# Designing a minibinder for a BlaI/MecI/CopY family regulator

The target is a bacterial transcriptional regulator of the BlaI/MecI/CopY family, or possibly one domain of it.

Target sequence: MEQLTKREEEVMNKFWEKGEATVKEIIATYPEPRPSRTAISTFVKFLVDKGFLGHKPAGNNGFIYYPLIEREEYCGNNLKNVVQRYFNNSIRGVISTLVRDRKMSDDEVQELINQVIEGNHQE

Starting minibinder, 79 residues: MTIEEYVKKLVESGKDPEGLEIAALKYADDMLASGDVERYLRELKDLAENSKSKYVRLFATPAYEELKYSYLREKRKNQ

A model of the two together, with the target as the first chain:
């Protein structure tokens, strides 16, 4: 699966949230200041070329674009690559790094673990 | 190299209008990393509005718009 640039991910996230959209509709999802039509059109073209978006005619006004790769699939692949590359697939290593970086106490770690376990049982 | 000279080189290398727009976005990224963004914004705006070359305007308009967007977005994040 091809890696997206920061701007490509930004635009792809808009499509994952909206589903089908034209370039005009994607621009309308941005708060001010908004990116230009040229920039969004260019990044959409790159996303189509990389196989992340499909397209179909929108009558007189160009194309409607839609995701071909789901957000969960893309994000899961990125997370797997980070864990594999930087942690040798060690989940303990990932957790230890995050606990240290956030300076969590033993009690805070235990509480977080309890919440994760409870969340899993409630599904 | 001036912006006009750069655009001339792009056209001579065979870039079509779409290729000029792509190059404009990359140029804006490069200028955002510079220490002189507001000077480039003024220069790009002047070329987009006043250049007699349609290719220069085709490049300068999207470059200006992208640099302006990125600069304002970066300022907002720093506040």
């Amino acid at each position: 699966m091809e890696q997206l640039t920061k701007r490509e991910e930004e635009v792809m996230n808009k499509f994952w949230e909206k589903g089908e959209a034209t370039v005009k509709e994607i621009i309308a999802t941005y708060p001010e200041p908004r990116p230009s039509r040229t920039a969004i059109s260019t990044f959409v073209k790159f996303l189509v070329d990389k196989g992340f978006l499909g397209h179909k005619p929108a009558g007189n006004n160009g194309f409607i674009y839609y995701p071909l790769i789901e957000r969960e699939e893309y994000c899961g692949n990125n997370l797997k690559n980070v864990v594999q590359r930087y942690f040798n697939n060690s989940i303990r290593g990932v957790i230890s790094t995050l606990v240290r970086d956030r300076k969590m106490s033993d009690d805070e770690v235990q509480e977080l673990i309890n919440q994760v376990i409870e969340g899993n049982h409630q599904e | 190299m001036t912006i006009e000279e750069y655009v001339k080189k792009l056209v001579e290398s065979g870039k079509d209008p779409e290729g000029l727009e792509i190059a404009a976005l990359k140029y804006a990224d490069d200028m955002l990393a510079s220490g002189d963004v507001e000077r480039y914004l003024r220069e790009l705006k002047d070329l987009a509005e006043n250049s007699k070359s349609k290719y220069v305007r085709l490049f300068a308009t999207p470059a200006y718009e992208e640099l302006k967007y990125s600069y304002l977005r970066e300022k907002r994040k720093n506040q």

The site spans a target helix bearing Arg7 and Glu10, a proline-rich loop from Tyr30 to Ser36, and a following helix bearing Thr42, Lys45 and Phe46. The binder faces it with helices 2 and 4.

All structures and outcomes here are computed, with nothing measured in a laboratory. Each step alters the best design so far, called the reference, and is compared with it.

## Step 1: Arg76Asn

Binder Arg76, in helix 4, hydrogen-bonds to the backbone of target Glu32. Does Arg76Asn compromise predicted binding?

Prediction: No, binding is about the same, and the reference stands. Asparagine only grazes target Glu32 and Pro33, suggesting that the hydrogen bond is dispensable.

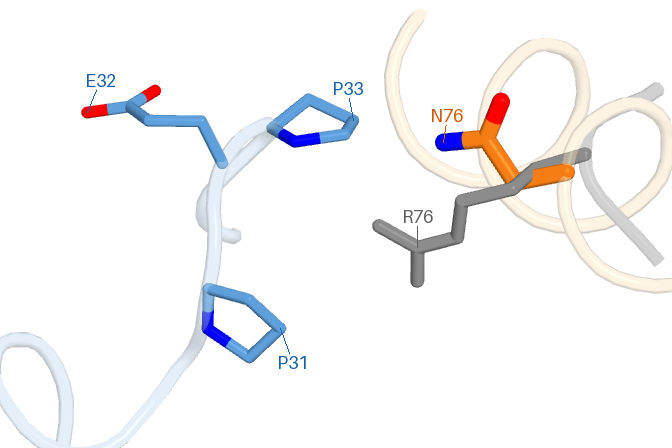
Arg76Asn beside target Glu32 and Pro33, with the old side chain gray, the new one orange and target residues blue. The close-ups each come from a single predicted structure, whose polar contacts are dashed; some don't hold up in repeat predictions, and the text doesn't count them.

## Step 2: Ile22Met

Binder Ile22, in helix 2, rests against target Phe46. In which direction does Ile22Met push modelled binding?

Prediction: Downward, so isoleucine stays. Methionine still meets Phe46, while binder Arg76 gains contact with target Pro33 and binder Pro62 leaves target Thr38. A more flexible chain may cost more to hold in place without reaching any new partner.

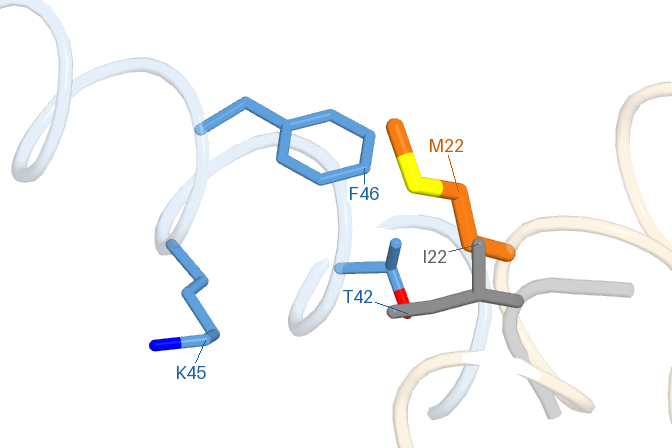
Ile22Met with target Thr42, Lys45 and Phe46.

## Step 3: Glu65Met and Arg76Tyr

In binder helix 4, Glu65 lies against target Ser36, and Arg76 bonds to the backbone of target Glu32. What is your call on Glu65Met with Arg76Tyr: keep, cut or indifferent?

Prediction: Cut; binding worsens greatly. The binder can no longer be placed reliably, and this step alone cannot show which substitution is responsible.

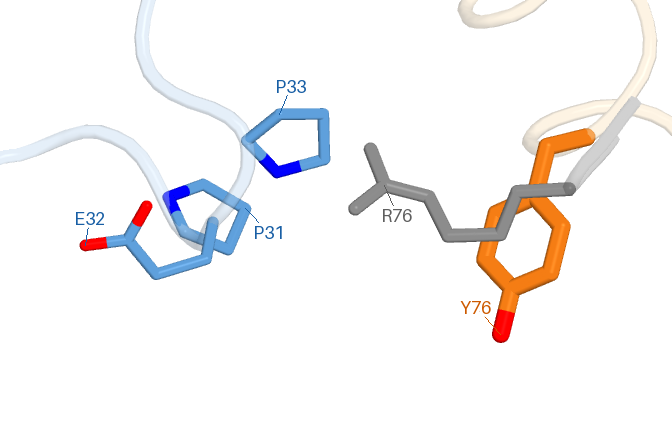
Arg76Tyr with target Pro31, Glu32 and Pro33.

## Step 4: Leu25Gln and Arg73Lys

Binder Leu25, in helix 2, sits against target Ala39 and Thr42. Binder Arg73, in helix 4, forms a salt bridge with target Glu10 near the like-charged target Arg7. Is Leu25Gln with Arg73Lys expected to increase affinity?

Prediction: No; a large decrease is expected, and both are dropped. No dependable pose emerges. Burying a polar amide or shortening the positive side chain could each be costly.

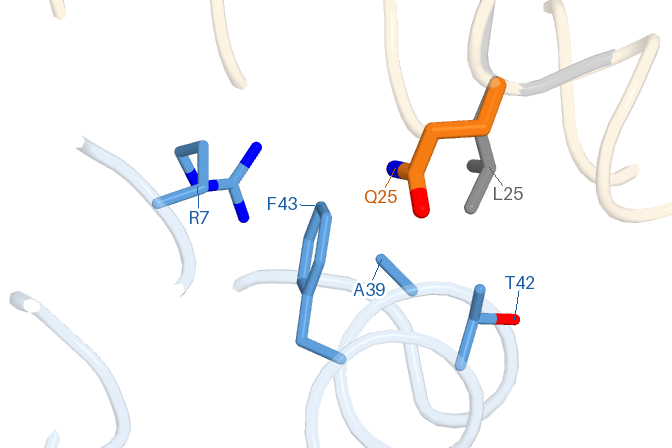
Leu25Gln laid onto the reference pose, with target Ala39, Thr42 and Phe43.

## Step 5: Tyr69Thr

Binder Tyr69, in helix 4, nestles against target Arg7, Pro33, Arg34 and Pro35. Can you tell whether Tyr69Thr compromises computed binding?

Prediction: Yes, severely, so tyrosine stays. The binder's placement becomes uncertain. Aromatic rings stack well on prolines, and a short, branched threonine probably cannot cover this loop.

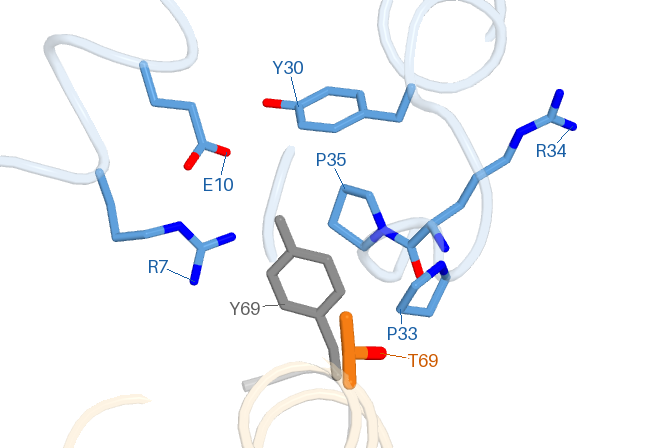
Tyr69Thr laid onto the reference pose, with target Arg7 and Pro33 to Pro35.

## Step 6: Tyr69Trp

Tyr69Trp enlarges the binder ring that lies against target Arg7 and Pro33 to Pro35. Which way does it push predicted binding?

Prediction: Sharply downward, and the reference is unchanged. There is no trustworthy pose to inspect. Aromatic character alone seems insufficient, perhaps because the larger indole fits the space poorly.

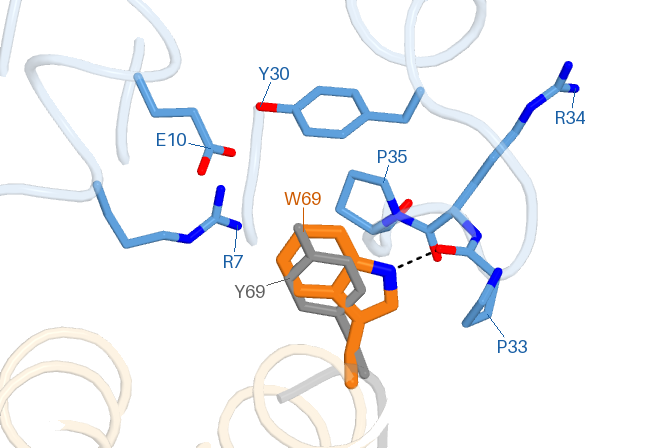
Tyr69Trp with target Arg7, Tyr30 and Pro33 to Pro35.

## Step 7: Tyr69Ala

Tyr69Ala leaves only a methyl group where the binder's ring meets target Arg7 and the proline-rich loop. Keep, cut or indifferent?

Prediction: Cut; binding is far weaker. The binder finds no convincing position, plausibly because alanine offers almost none of tyrosine's packing surface.

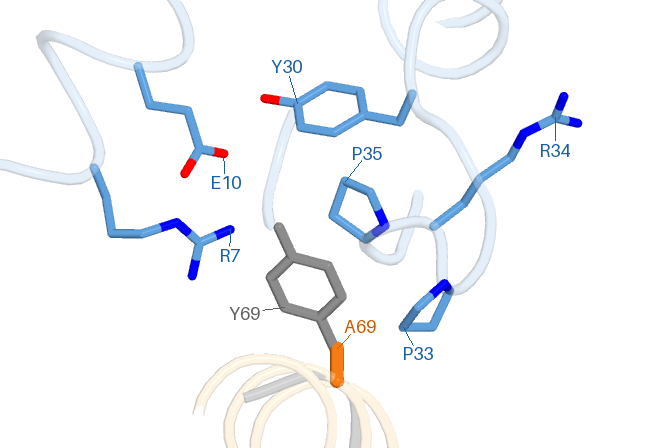
Tyr69Ala laid onto the reference pose, with target Arg7 and Pro33 to Pro35.

## Step 8: Glu18Lys

Binder Glu18, in helix 2, lies along target Lys45 and forms a salt bridge with it. Is the charge reversal Glu18Lys expected to increase affinity?

Prediction: No; essentially no change is expected, and glutamate stays. Lysine has no steady partner, and the pose shifts. Binder Lys26 reaches target Phe46, binder Asp29 hydrogen-bonds to target Thr5, and binder Leu25 trades target Ala39 for Thr38. Binder Pro62 and Glu65 leave target Thr38 and Ser36, respectively. The gains may offset the losses.

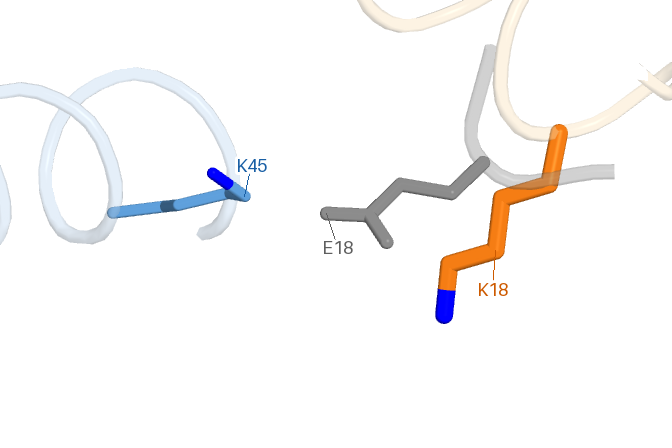
Glu18Lys with target Lys45.

## Step 9: Leu25Gln and Glu66Asp

Binder Leu25 covers target Ala39 and Thr42, while binder Glu66, in helix 4, forms a salt bridge with target Arg7. Does Leu25Gln with Glu66Asp compromise modelled binding?

Prediction: Yes, badly, and neither is retained. The pose is unreliable. Both pairs containing Leu25Gln fare poorly, which hints at a need for nonpolar packing, but neither isolates that substitution.

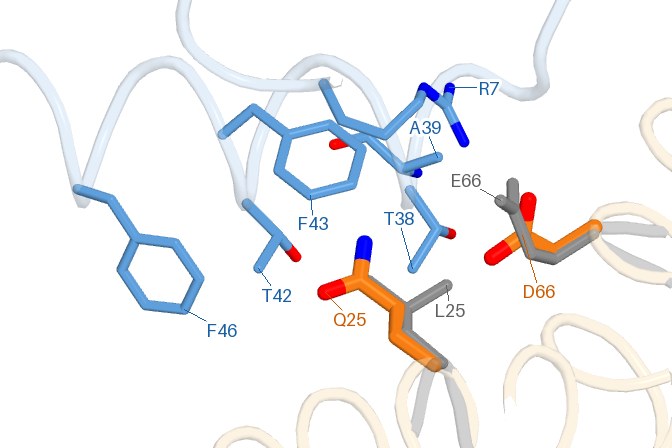
Leu25Gln and Glu66Asp laid onto the reference pose, with target Arg7, Ala39 and Thr42.

## Step 10: Arg73Trp

Binder Arg73 pairs with target Glu10 despite the nearby positive charge of target Arg7. In which direction does Arg73Trp push computed binding?

Prediction: Steeply downward, so arginine stays. No clear docking arrangement remains. Losing the salt bridge and adding a rigid ring probably outweigh any relief from repulsion.

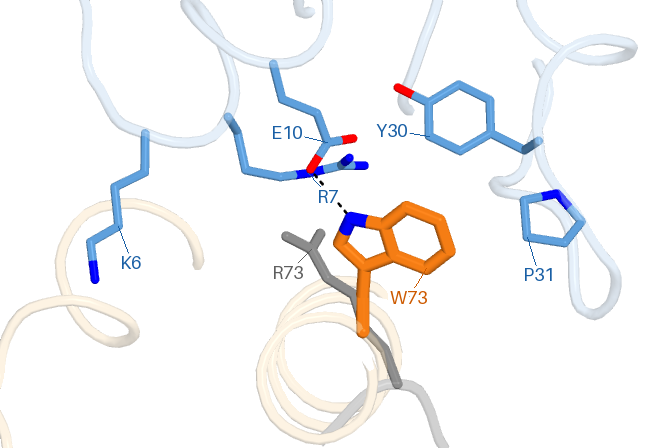
Arg73Trp with target Lys6, Arg7, Glu10 and Tyr30.

## Step 11: Glu18Phe

Glu18Phe puts an aromatic ring in place of the binder acid paired with target Lys45. What is your call: keep, cut or indifferent?

Prediction: Cut; binding worsens. Phenylalanine leans on target Thr42 and Lys45 without a salt bridge. A bulky, nonpolar ring may be a poor match for these polar neighbours.

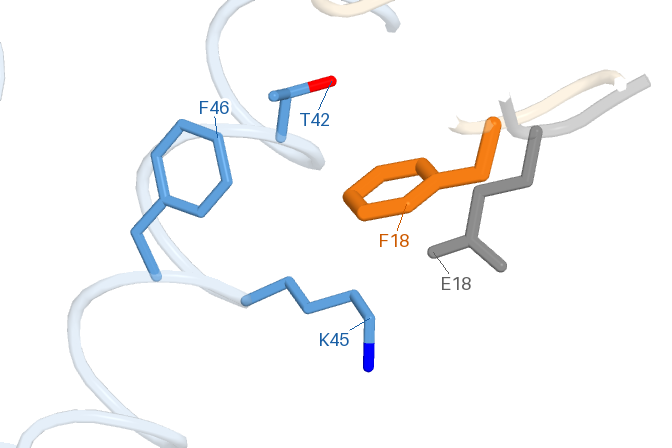
Glu18Phe with target Thr42, Lys45 and Phe46.

## Step 12: Arg76Tyr

Binder Arg76, hydrogen-bonded to the backbone of target Glu32, now becomes tyrosine with no accompanying substitution. Is Arg76Tyr expected to increase affinity?

Prediction: No; a large decrease is expected, and the reference stands. The binder's position is poorly defined. This substitution would suffice to explain step 3. Since asparagine is tolerated, the ring's bulk is a likelier cause than the missing hydrogen bond.

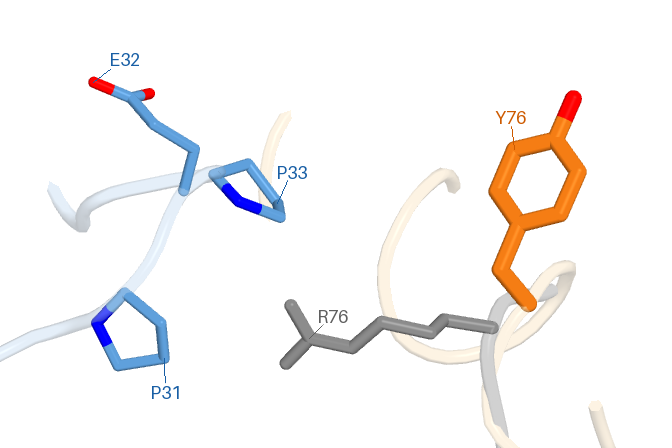
Arg76Tyr laid onto the reference pose, with target Pro31 to Pro33.

## Step 13: Ile22Tyr

Ile22Tyr introduces a hydroxyl-bearing ring where the binder's isoleucine touches target Phe46. Does it compromise predicted binding?

Prediction: It does not; it strengthens binding, and this design becomes the reference. Tyrosine fits against target Glu8, Thr42 and Phe46 and hydrogen-bonds to target Glu8 and Lys50. Binder Glu21 and Pro62 lose their packing with target Thr38, as does binder Glu65 with target Ser36. Ring packing combined with a hydroxyl that can both donate and accept hydrogen bonds appears to outweigh those losses.

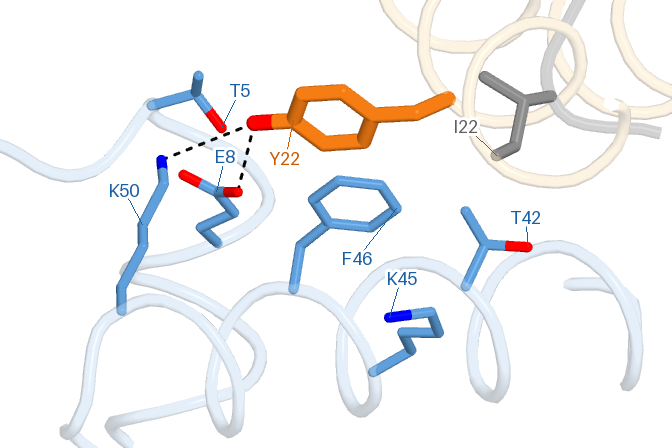
Ile22Tyr with target Glu8, Thr42, Phe46 and Lys50.

## Step 14: Glu21Met

Binder Glu21, in helix 2, now only brushes target Thr42. Which way does Glu21Met push modelled binding?

Prediction: Upward, and Met21 joins Tyr22 in the reference. Methionine makes only glancing contact with target Thr38 and Thr42, so the contacts do not explain the gain.

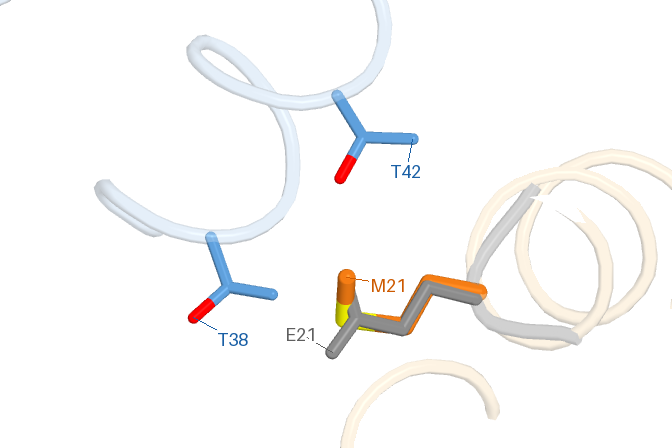
Glu21Met with target Thr38 and Thr42.

## Step 15: Tyr22Phe and Tyr69Leu

Binder Tyr22 hydrogen-bonds to target Glu8 and Lys50, and binder Tyr69 covers target Pro33 to Pro35. How would you call Tyr22Phe with Tyr69Leu: keep, cut or indifferent?

Prediction: Cut; binding worsens greatly. No reliable complex emerges. Given the earlier substitutions at binder position 69, leucine alone might account for this, so the value of the Tyr22 hydroxyl remains unresolved.

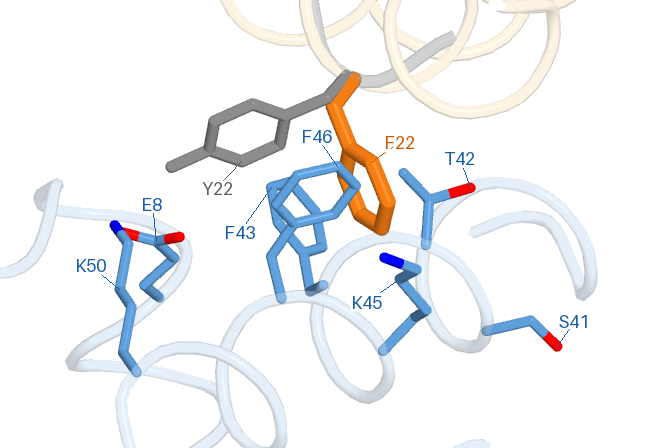
Tyr22Phe laid onto the reference pose, with target Glu8, Phe46 and Lys50.

## Step 16: Glu66Asp

Binder Glu66 forms a salt bridge with target Arg7. Is Glu66Asp, which shortens the acid by one carbon, expected to increase affinity?

Prediction: No; a large decrease is expected, so glutamate stays. Aspartate keeps the salt bridge, although binder Arg76 loses the packing it has with target Pro33 in the reference. The shorter reach may strain the fit, but the contacts hardly explain so large a loss.

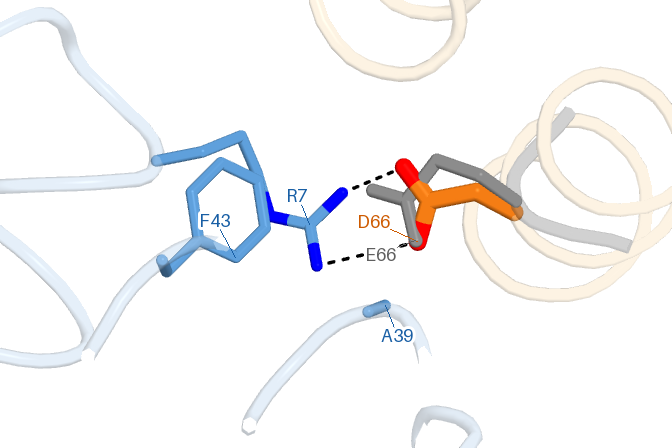
Glu66Asp with target Arg7, Ala39 and Phe43.

## Step 17: Arg73Glu

Binder Arg73 pairs with target Glu10 and sits close to target Arg7. Does reversing its charge with Arg73Glu compromise computed binding?

Prediction: Yes, heavily, and the substitution is dropped. Glutamate merely skims target Pro33 and forms no bridge to Arg7, while binder Arg76 loses its packing with that proline. As with tryptophan, losing the Glu10 pairing is a likely cause.

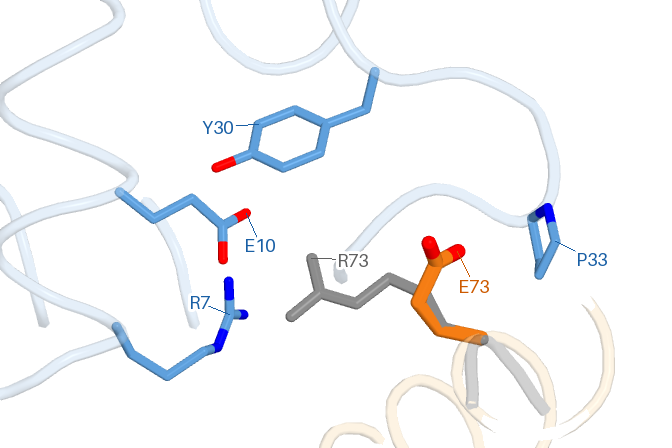
Arg73Glu with target Arg7, Glu10 and Pro33.

## Step 18: Glu18Asp and Pro62Thr

Binder Glu18 bridges to target Lys45, and binder Pro62, in helix 4, lightly touches target Thr38. In which direction does Glu18Asp with Pro62Thr push predicted binding?

Prediction: Upward, and both enter the reference. Aspartate lies against target Lys45 and Phe46 without the salt bridge, while threonine only grazes Thr38. A compact acid may fit better, or replacing proline may ease the helix, but neither substitution can be credited alone.

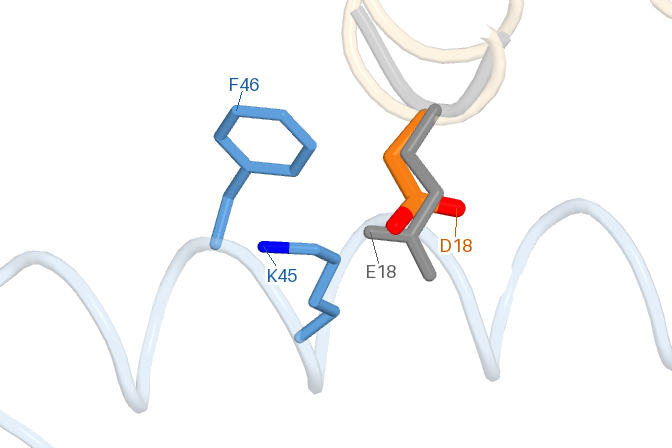
Glu18Asp with target Lys45 and Phe46.

## Step 19: Tyr22Trp

Binder Tyr22 contacts target Glu8, Thr42 and Phe46, with hydrogen bonds to target Glu8 and Lys50. What is your call on Tyr22Trp: keep, cut or indifferent?

Prediction: Cut; binding is far weaker. Tryptophan keeps that packing and extends it to target Thr5 and Phe43, and binder Asp18 gains a salt bridge with target Lys45. Tyrosine's hydrogen bonds vanish, however, suggesting that polar fit matters more here than added surface.

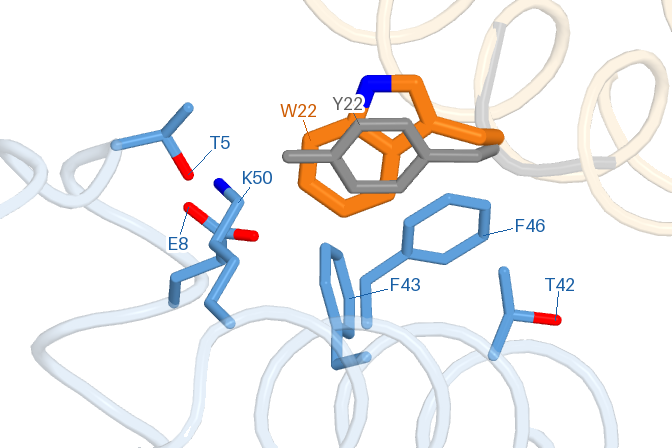
Tyr22Trp with target Thr5, Glu8, Phe43, Phe46 and Lys50.

## The resulting design

The best design carries Glu18Asp, Glu21Met, Ile22Tyr and Pro62Thr. It is predicted to bind far better than the starting design, and its interface is modelled with confidence.

Final sequence: MTIEEYVKKLVESGKDPDGLMYAALKYADDMLASGDVERYLRELKDLAENSKSKYVRLFATTAYEELKYSYLREKRKNQ

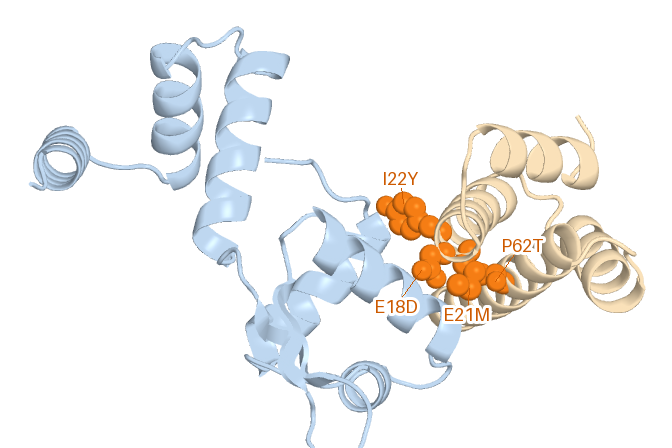
The final complex, with the target pale blue, the binder pale orange and side chains that differ from the start as orange spheres.

## What this target wants from a binder

On binder helix 2, the predictions favor tyrosine at 22, with its ring against target Phe46 and hydrogen bonds to target Glu8 and Lys50. Binder Leu25 covers target Ala39, Thr42 and Phe43 and is probably best left nonpolar, although it is never varied alone. Methionine is preferred to glutamate at binder position 21, and binder Asp18 is favored as a pair with Thr62 of helix 4.

Along binder helix 4, they favor Tyr69 against the target's proline-rich loop, the full reach of Glu66 toward target Arg7, and Arg73 paired with target Glu10. Binder position 76 accepts arginine or, in the starting design, asparagine.

The predictions argue against replacing binder Tyr69, shortening Glu66 or removing the positive charge at 73. They also disfavor phenylalanine at 18, methionine or tryptophan at 22, and tyrosine at 76. Matching length, shape and polar partners appears to matter more at this site than adding bulk.